# Shaping an antibody against a RelE/ParE family toxin

Our target is a type II toxin-antitoxin system RelE/ParE family toxin from Candidatus Aeolococcaceae, or possibly one domain of it: MRLLWSERALVDLGRAAEWSISQAEAVVNAMTWMAETGFSLGRHVAGAEDLYWPAPPLGVFYRVESETMHVLRVIDVRRRREPW

We start from this antibody Fv: VH: QVQLVQSGAEVKKPGASVKVSCKASGYTFESNFLSWVRQAPGQGIEWMGWILPAFGITNYAQKVQGRVTMTTDRSTSTAYMDLRSLRSDDTAVYYCARLTFSPGSPLHGTWALDVWGQGTTVTVSS VL: DVVMTQSPLSLPVTLGQPASISCRSSQSLVGSNGNSLLNWFQQRPGQSPRRLIYKASNRASGVPDRFSGSGSGTDFTLKISRVEAEDVGFYYCMQYTKGSLTFGGGTKVEIK

This is the structural model for those sequences.
Amino acid sequence: MRLLWSERALVDLGRAAEWSISQAEAVVNAMTWMAETGFSLGRHVAGAEDLYWPAPPLGVFYRVESETMHVLRVIDVRRRREPW
Amino acid sequence: QVQLVQSGAEVKKPGASVKVSCKASGYTFESNFLSWVRQAPGQGIEWMGWILPAFGITNYAQKVQGRVTMTTDRSTSTAYMDLRSLRSDDTAVYYCARLTFSPGSPLHGTWALDVWGQGTTVTVSS
Amino acid sequence: DVVMTQSPLSLPVTLGQPASISCRSSQSLVGSNGNSLLNWFQQRPGQSPRRLIYKASNRASGVPDRFSGSGSGTDFTLKISRVEAEDVGFYYCMQYTKGSLTFGGGTKVEIK
């Protein structure tokens, strides 16, 4: 399965790396593992095609379409309460 | 250089528990999967599970599910494998090994157990 | 769930001669990327295992070109074109489909 990162997910990952390079790398390694092996860390968001993997303090939204795993967001759950 | 250094040999009685440590150096410990395997005397290699230290996520082999707990101490870059309710057929050399993605050539990289600890002999006898 | 079967269990070989080891899986090892998720390891006496072959046919760094892997799906072969004294030891295949790892039972290579 091909692994693709949205522009927003790459920005999210860069922001995570500013405070924790090791956790940002761990997300990349986990997504790479899931894309190759089919092992699933995420669960479907209720009623949606999107999958969510809670990896506190991060959360990863992704979608699997045909041959491609699309990483949509890598959110910092501590920063969700900020205006931006 | 990447190293995995394990704790020393252990002798245990049936029904006891053992906790084997694996100290990592030379790489980003938190970001990489770490696997545990064992090898009984004169036998093949058996996988026990892996952990992703950054998030404490584990996947255990079915045969040891319920008896094994894998943990890490990120501040010391040390992984632990705790095996409970020991039986004589748990006698083995236990290895930690890094499960990582290495870039391949010419097309794609691969996942492999690329660096192994020196092994920890655990003997379970009455 | 995936069962890995190696043959032979013991392989006595004359120095300089070829050796061939078979590995079969109970299920296809083709991952979501189309590659076979199958590695080969060497364990020399008294040492930890080391990787020889990844994704069925690719030599790992530092592995001599006398080692080669072939096969796909469920049937795989490791070949040593000319066995040397340092090749004595155990050889294992390993699969990692679905994120769980399974080793074959191993093949002991020894010099006759």

The site centres on a helical stretch of the target from Ser22 to Thr37, which includes Trp33 and Glu36. Nearby are Met1, the loop residues Phe39 and Leu41, and the strand residues Trp53, Ala55 and Leu58.

Antibody residues are marked HC for the heavy chain or LC for the light chain, and unmarked residues are the target's. Numbering is sequential along each chain. Every structure and outcome here is computed, and none comes from a measurement.

## Design 1

We begin with HC F33L, HC L99V and LC N33K, and the result scores far below the start. Originally, HC Phe33 lies against the target's Ala30 and Trp33, HC Leu99 also meets Trp33, and LC Asn33 only grazes the target. The variant cannot be placed reliably. Shrinking both side chains at Trp33 may be the cost, though we cannot separate the changes.

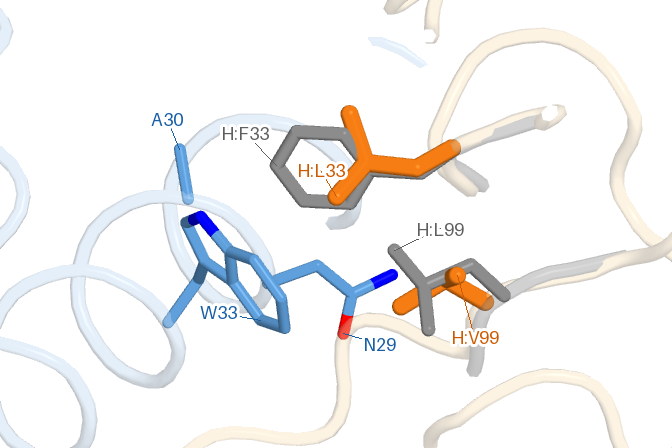
HC F33L and HC L99V are laid onto the earlier pose near target Ala30 and Trp33, with old side chains gray, new ones orange and target residues blue. Each close-up shows one of several predicted models, with close polar atoms joined by dashes; only those that persist from model to model count as bonds in the text.

## Design 2

Back on the starting design, HC E30D, HC W111Y and LC S32G give a better predicted binder. HC Asp30 keeps the hydrogen bond to target Ser22. HC Trp111 lay along the helix and bonded to Glu36, whereas the tyrosine makes no lasting contact.

In CDR-L1, LC Gly32 gives up the serine's side-chain bonds but pairs backbone to backbone with Glu36 as well as Met1, perhaps because glycine allows a closer approach. Elsewhere, HC Leu52 gains contact with Ala26 and Trp53, and HC Trp50 shifts from Phe39 to Leu41. We carry all three changes forward.

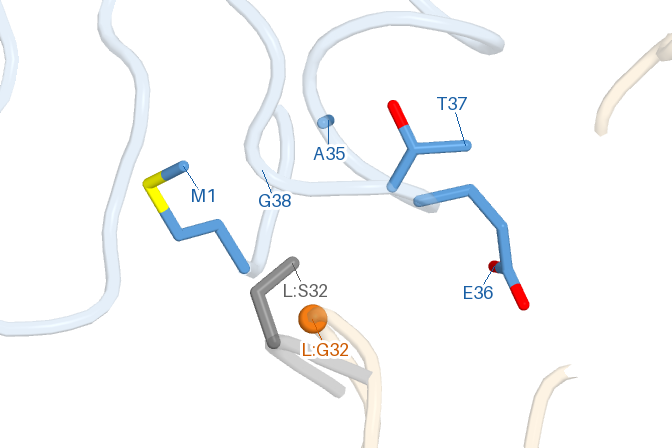
LC S32G is shown with target Met1, Ala35, Glu36 and Thr37.

## Design 3

With HC L52I, HC F101S and LC G99L, the modelled interaction gets weaker than in Design 2. HC Ile52 keeps Trp53 but loses Ala26, and HC Ser101 gives up the ring's contact with Thr32. LC Leu99 reaches Trp33, Phe39 and Leu41, where glycine offered little, but that apparently does not repay the losses along the helix.

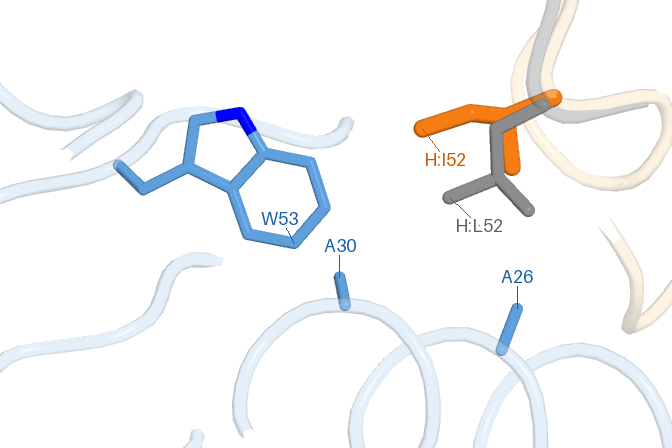
HC L52I is shown with target Ala26, Ala30 and Trp53.

## Design 4

HC F33L, HC L99Y and HC P103I make a far poorer predicted binder than Design 2, with no dependable placement. HC Pro103 had no stable contact to lose, so suspicion falls on the other two positions, which both supported the target's Trp33.

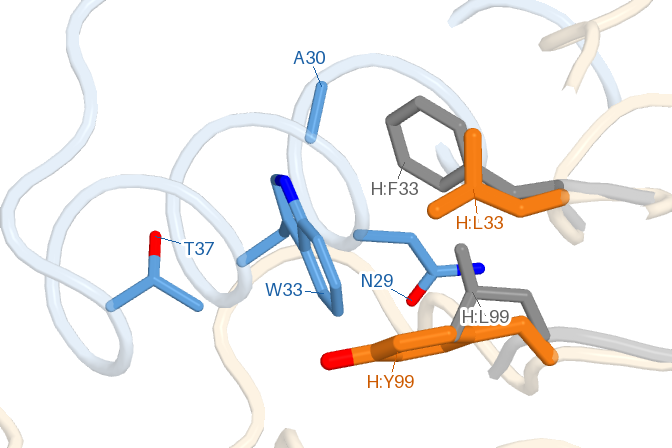
HC F33L and HC L99Y are laid onto the earlier pose beside target Ala30, Trp33 and Thr37.

## Design 5

Next come HC T110S, LC N33G and LC A60S, and the design scores about level with the best so far. HC Ser110 picks up a faint touch on Glu36, LC position 33 remains marginal near Met1, and LC position 60 has no regular contact either way. Little moves at the interface, and we stay with Design 2.

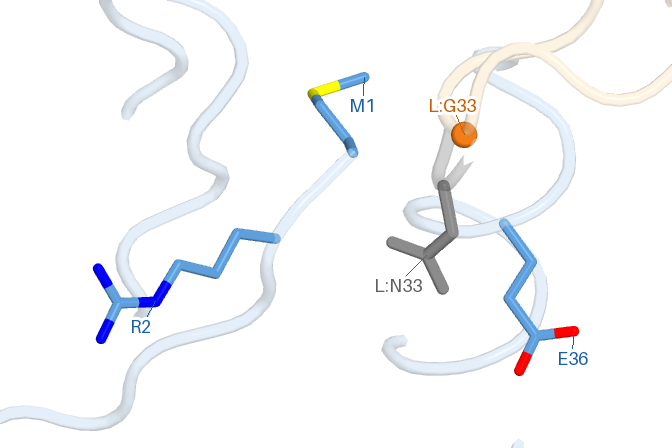
LC N33G is shown with target Met1, Arg2 and Glu36.

## Design 6

After HC T28Y, HC D30N and HC F55A, the modelled interaction gets much weaker. HC Thr28 only brushed Glu25, and HC Asp30 bonded to Ser22. HC Phe55, in CDR-H2, sat between helix and strand, among Gln23, Ala26, Val27, Trp53, Ala55 and Leu58. Alanine's methyl group is unlikely to fill that largely nonpolar pocket, which may be why no convincing complex emerges.

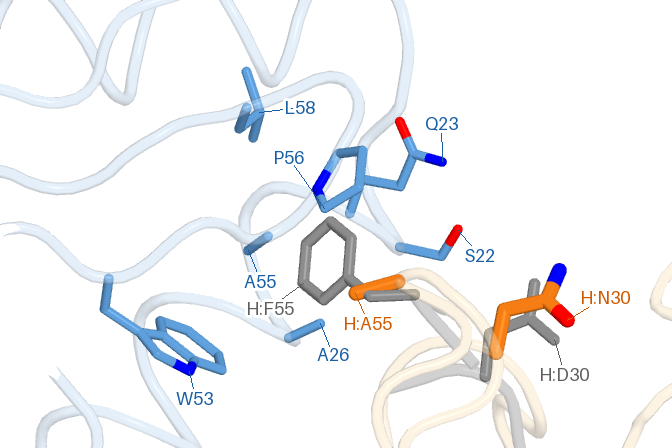
HC F55A and HC D30N are shown with target Ser22, Gln23, Trp53 and Leu58.

## Design 7

The combination of HC N32P, LC N33D and LC L37I scores far below Design 2. The antibody now docks differently: LC Leu37 rested on Glu36 and Thr37, but the isoleucine meets Ser22, at the other end of the helix. HC Pro32 loses the asparagine's hydrogen bond to Asn29. LC Asp33 would bring a negative charge near Glu36 in the old arrangement, which may also encourage the move.

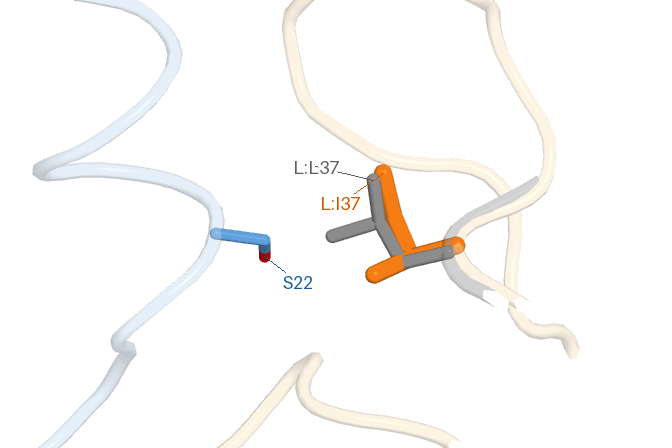
LC L37I is shown beside target Ser22, with the old binder laid onto the new pose.

## Design 8

Now take HC L99I, LC K98G and LC G99P: the modelled interaction gets stronger than in Design 2. HC Ile99 keeps the contact with Trp33, and LC position 98 stays peripheral. LC Pro99 settles against Phe39, which glycine only skimmed, and may also stiffen CDR-L3.

Some unchanged residues gain too. HC Thr110 now meets Trp33 and makes a backbone hydrogen bond to Glu36, and HC Ser31 regains Ser22. The credit belongs to the set, which we keep as the best design so far.

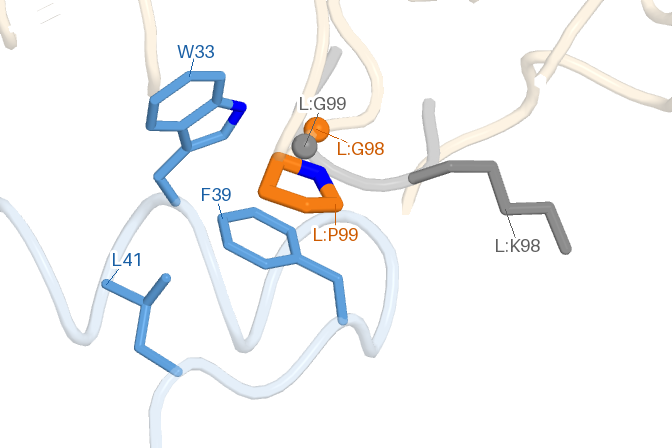
LC G99P and LC K98G are shown with target Trp33, Phe39 and Leu41.

## Design 9

HC I99R, LC G32Y and LC Y96L yield a far poorer predicted binder than Design 8. HC Ile99 touched Trp33, LC Tyr96 made a backbone hydrogen bond to it, and LC Gly32 paired with the backbone of Glu36. Without a trustworthy new pose, we can only infer that charge beside Trp33 or bulk beside Glu36 fits badly.

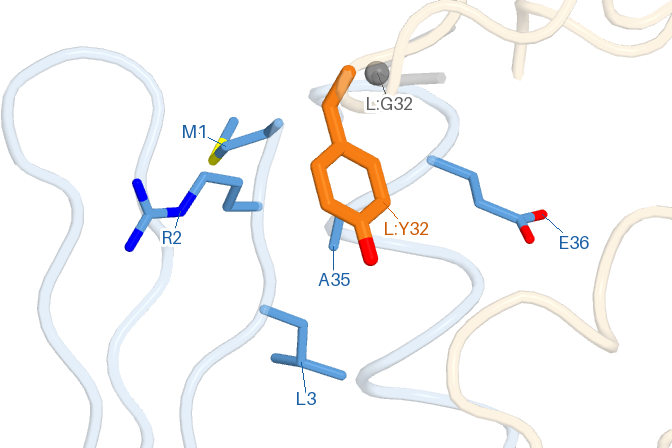
LC G32Y is shown with target Met1, Arg2, Ala35 and Glu36.

## Design 10

With HC F101L, HC T110V and LC P99M, the design scores far below the best so far. HC Leu101 retains the ring's partners, but HC Val110 lacks the hydroxyl that bonded to Glu36. LC Met99 reaches beyond Phe39 to Trp33, Met34 and Leu41, while LC Tyr96 and LC Thr97 lose their backbone hydrogen bonds to the target. Loop shape may matter more here than added hydrophobic contact.

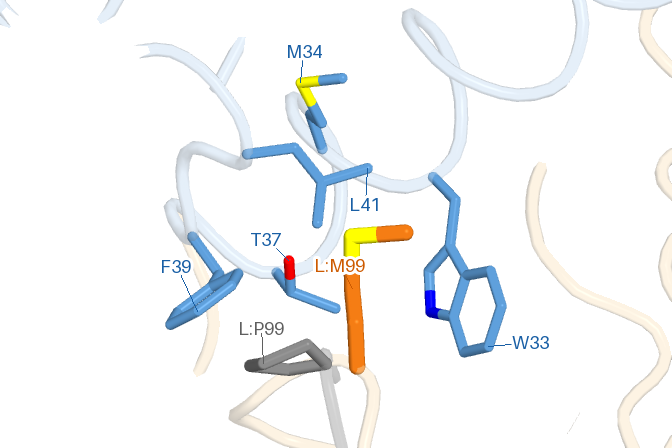
LC P99M is shown with target Trp33, Met34, Phe39 and Leu41.

## Design 11

Under HC A54S, HC H108E and LC L101Y, the modelled interaction gets much weaker. HC Ala54 nestled against Gln23 with a backbone hydrogen bond, and the serine hardly engages it. LC Tyr101 loses the leucine's contact with Trp33. HC Glu108 edges up to Glu36, where like charges may repel. The bond from HC Asn32 to Asn29 also disappears, so the losses are widely spread.

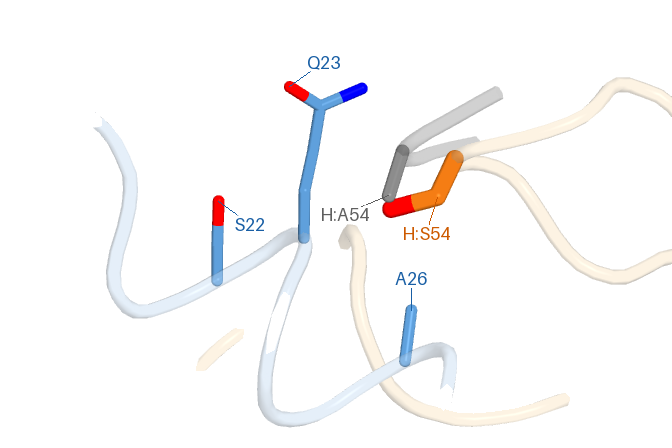
HC A54S is shown with target Ser22, Gln23 and Ala26.

## Design 12

The design carrying HC F33L, HC F55Y and LC L101I is a far poorer predicted binder than Design 8, and its pose is uncertain. HC Phe33 and LC Leu101 both leaned on Trp33, so that cluster is altered from both chains. HC Tyr55 also adds a hydroxyl that the pocket by Val27 and Leu58 may not accommodate.

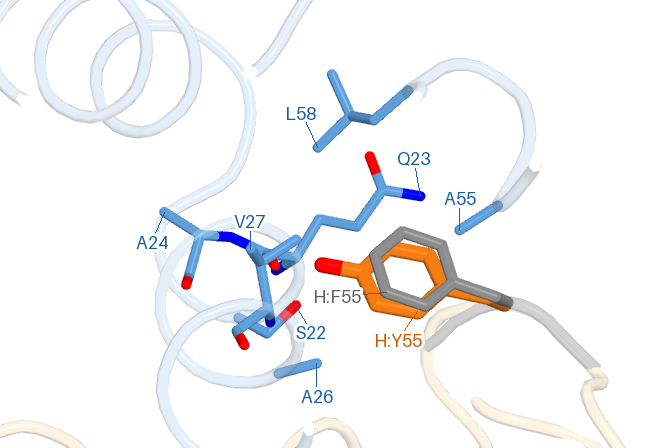
HC F55Y is laid onto the earlier pose among target Gln23, Ala26, Val27, Ala55 and Leu58.

## Design 13

HC F55M, LC G32S and LC L101E together score far below Design 8, and no reliable complex is predicted. Methionine replaces the flat ring in the pocket beside Trp53, while glutamate puts a charge where leucine met Trp33. LC Ser32 was compatible with the starting pose, so the other two changes seem likelier causes.

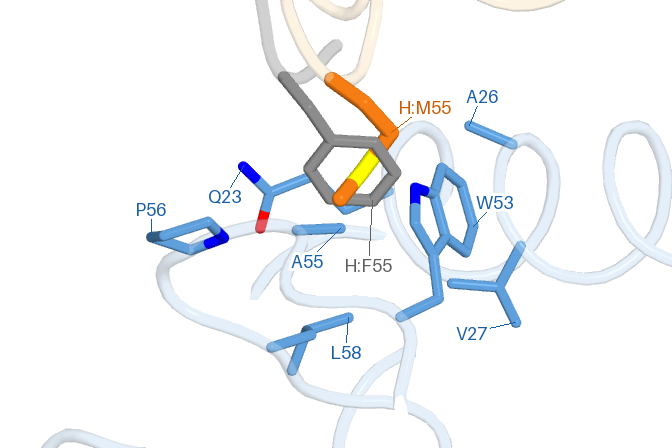
HC F55M is laid onto the earlier pose among target Val27, Trp53, Ala55 and Leu58.

## Design 14

When we apply HC S31Y, HC F33I and LC G32T, the modelled interaction gets much weaker. The antibody sits differently. HC Ser31 bonded to Glu25 and Asn29, but the tyrosine makes a backbone bond to Trp33. HC Ile33 trades Ala30 for Phe39, and LC Thr32 loses the pairing with Glu36. Larger residues at two close-fitting positions may push the binder out of register.

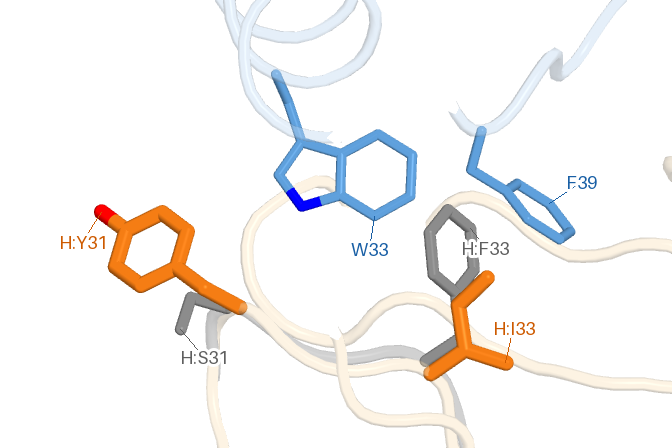
HC S31Y and HC F33I are shown with target Trp33 and Phe39, with the old binder laid onto the new pose.

## Design 15

HC I57R, HC T110A and LC G32N give a poorer predicted binder than Design 8. HC Arg57 keeps Trp53 and exchanges Ala55 for a hydrogen bond to the backbone of Pro54. LC Asn32 adds bonds to the backbones of Met1 and Ala35. However, HC Ala110 loses the side-chain bond to Glu36, and bonds to Asn29 and Ser22 vanish elsewhere. The new bonds apparently do not compensate.

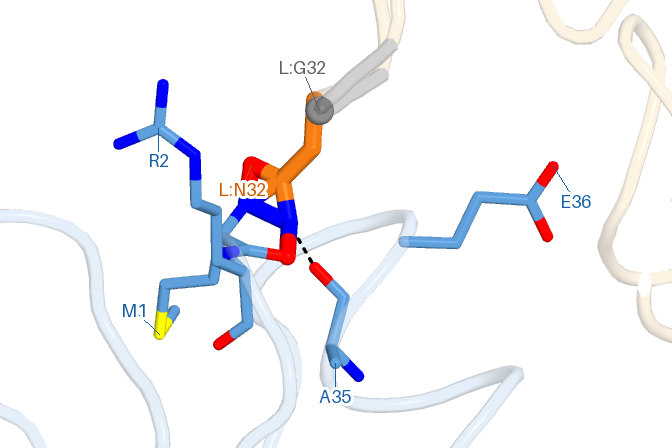
LC G32N is shown with target Met1, Ala35 and Glu36.

## Design 16

With HC N32Y, HC F33R and LC L101F, the result scores far below the best design so far and cannot be docked with confidence. The original residues held Asn29, Ala30 and Trp33. Each replacement is longer or bulkier, and arginine brings charge to a nonpolar patch, so crowding and charge burial are both plausible.

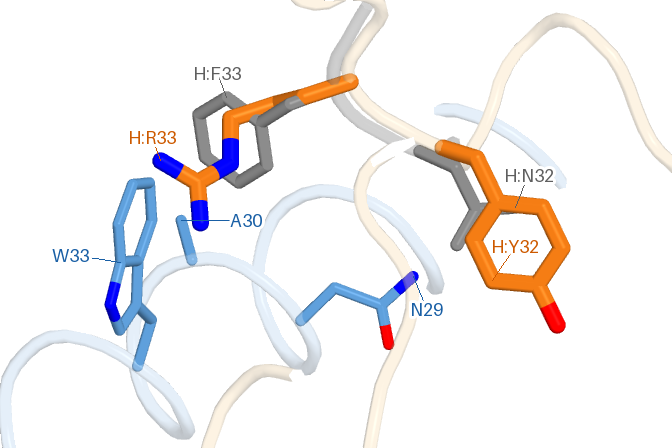
HC F33R and HC N32Y are laid onto the earlier pose beside target Asn29, Ala30 and Trp33.

## Design 17

Given HC T110S, LC T97I and LC G98K, the modelled interaction gets weaker than in Design 8. HC Ser110 preserves the threonine's contacts, which points us toward CDR-L3. There, LC Ile97 loses the backbone hydrogen bond to Thr37, and LC Lys98 finds no lasting partner. LC Tyr96 and LC Leu101 also let go of Trp33, suggesting that the loop has shifted.

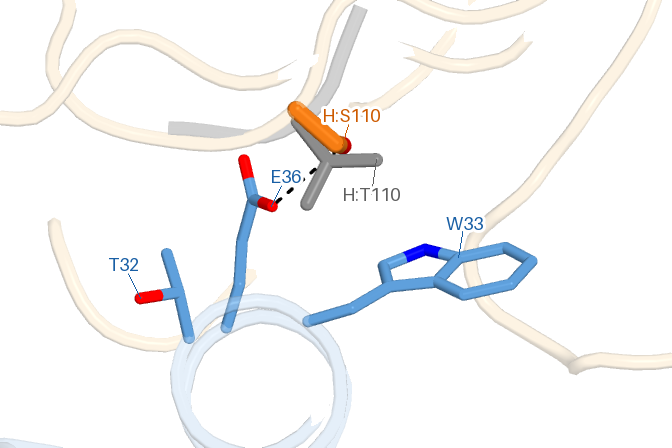
HC T110S is shown with target Thr32, Trp33 and Glu36.

## The overall best design

Design 8 comes out on top, a far better predicted binder than the start, with a confidently modelled interface. It carries HC E30D, HC L99I, HC W111Y, LC S32G, LC K98G and LC G99P.

Here is its sequence: VH: QVQLVQSGAEVKKPGASVKVSCKASGYTFDSNFLSWVRQAPGQGIEWMGWILPAFGITNYAQKVQGRVTMTTDRSTSTAYMDLRSLRSDDTAVYYCARITFSPGSPLHGTYALDVWGQGTTVTVSS VL: DVVMTQSPLSLPVTLGQPASISCRSSQSLVGGNGNSLLNWFQQRPGQSPRRLIYKASNRASGVPDRFSGSGSGTDFTLKISRVEAEDVGFYYCMQYTGPSLTFGGGTKVEIK

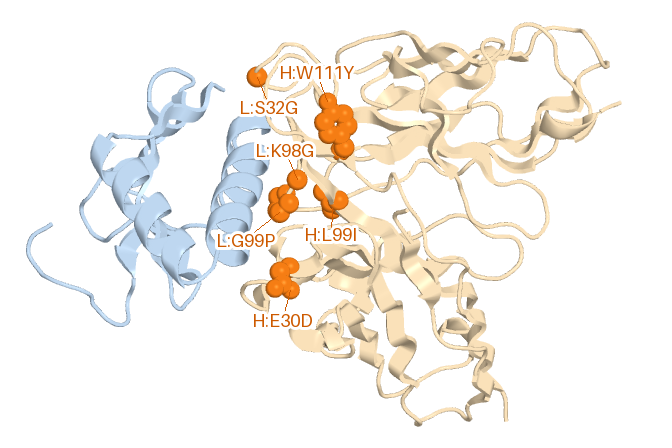
The whole complex is shown with the target pale blue, the binder pale orange and the side chains that differ from the start as orange spheres.

## What this target wants

Because the changes come in groups, our lessons about single positions are inferences. The predictions favor phenylalanine at HC 55, between helix and strand, flanked by HC Leu52 and HC Ile57. They also favor a nonpolar surround for the target's Trp33, including HC Phe33, HC Ile99, HC Phe101 and LC Leu101. Every design that replaces HC Phe33, HC Phe55 or LC Leu101 scores far lower.

Around that core, they favor small polar residues at HC 30 to 32, bonding to Ser22, Glu25 and Asn29. The target's Glu36 appears best served by glycine at LC 32, a hydroxyl at HC 110 and a salt bridge from LC Lys55. In CDR-L3, the preference is for LC Pro99 against Phe39, with the backbone bonds of LC Tyr96 and LC Thr97 intact.

The predictions argue against charge beside Trp33, against bulk at HC 31 or LC 32, and against extra contacts that come at the cost of established hydrogen bonds.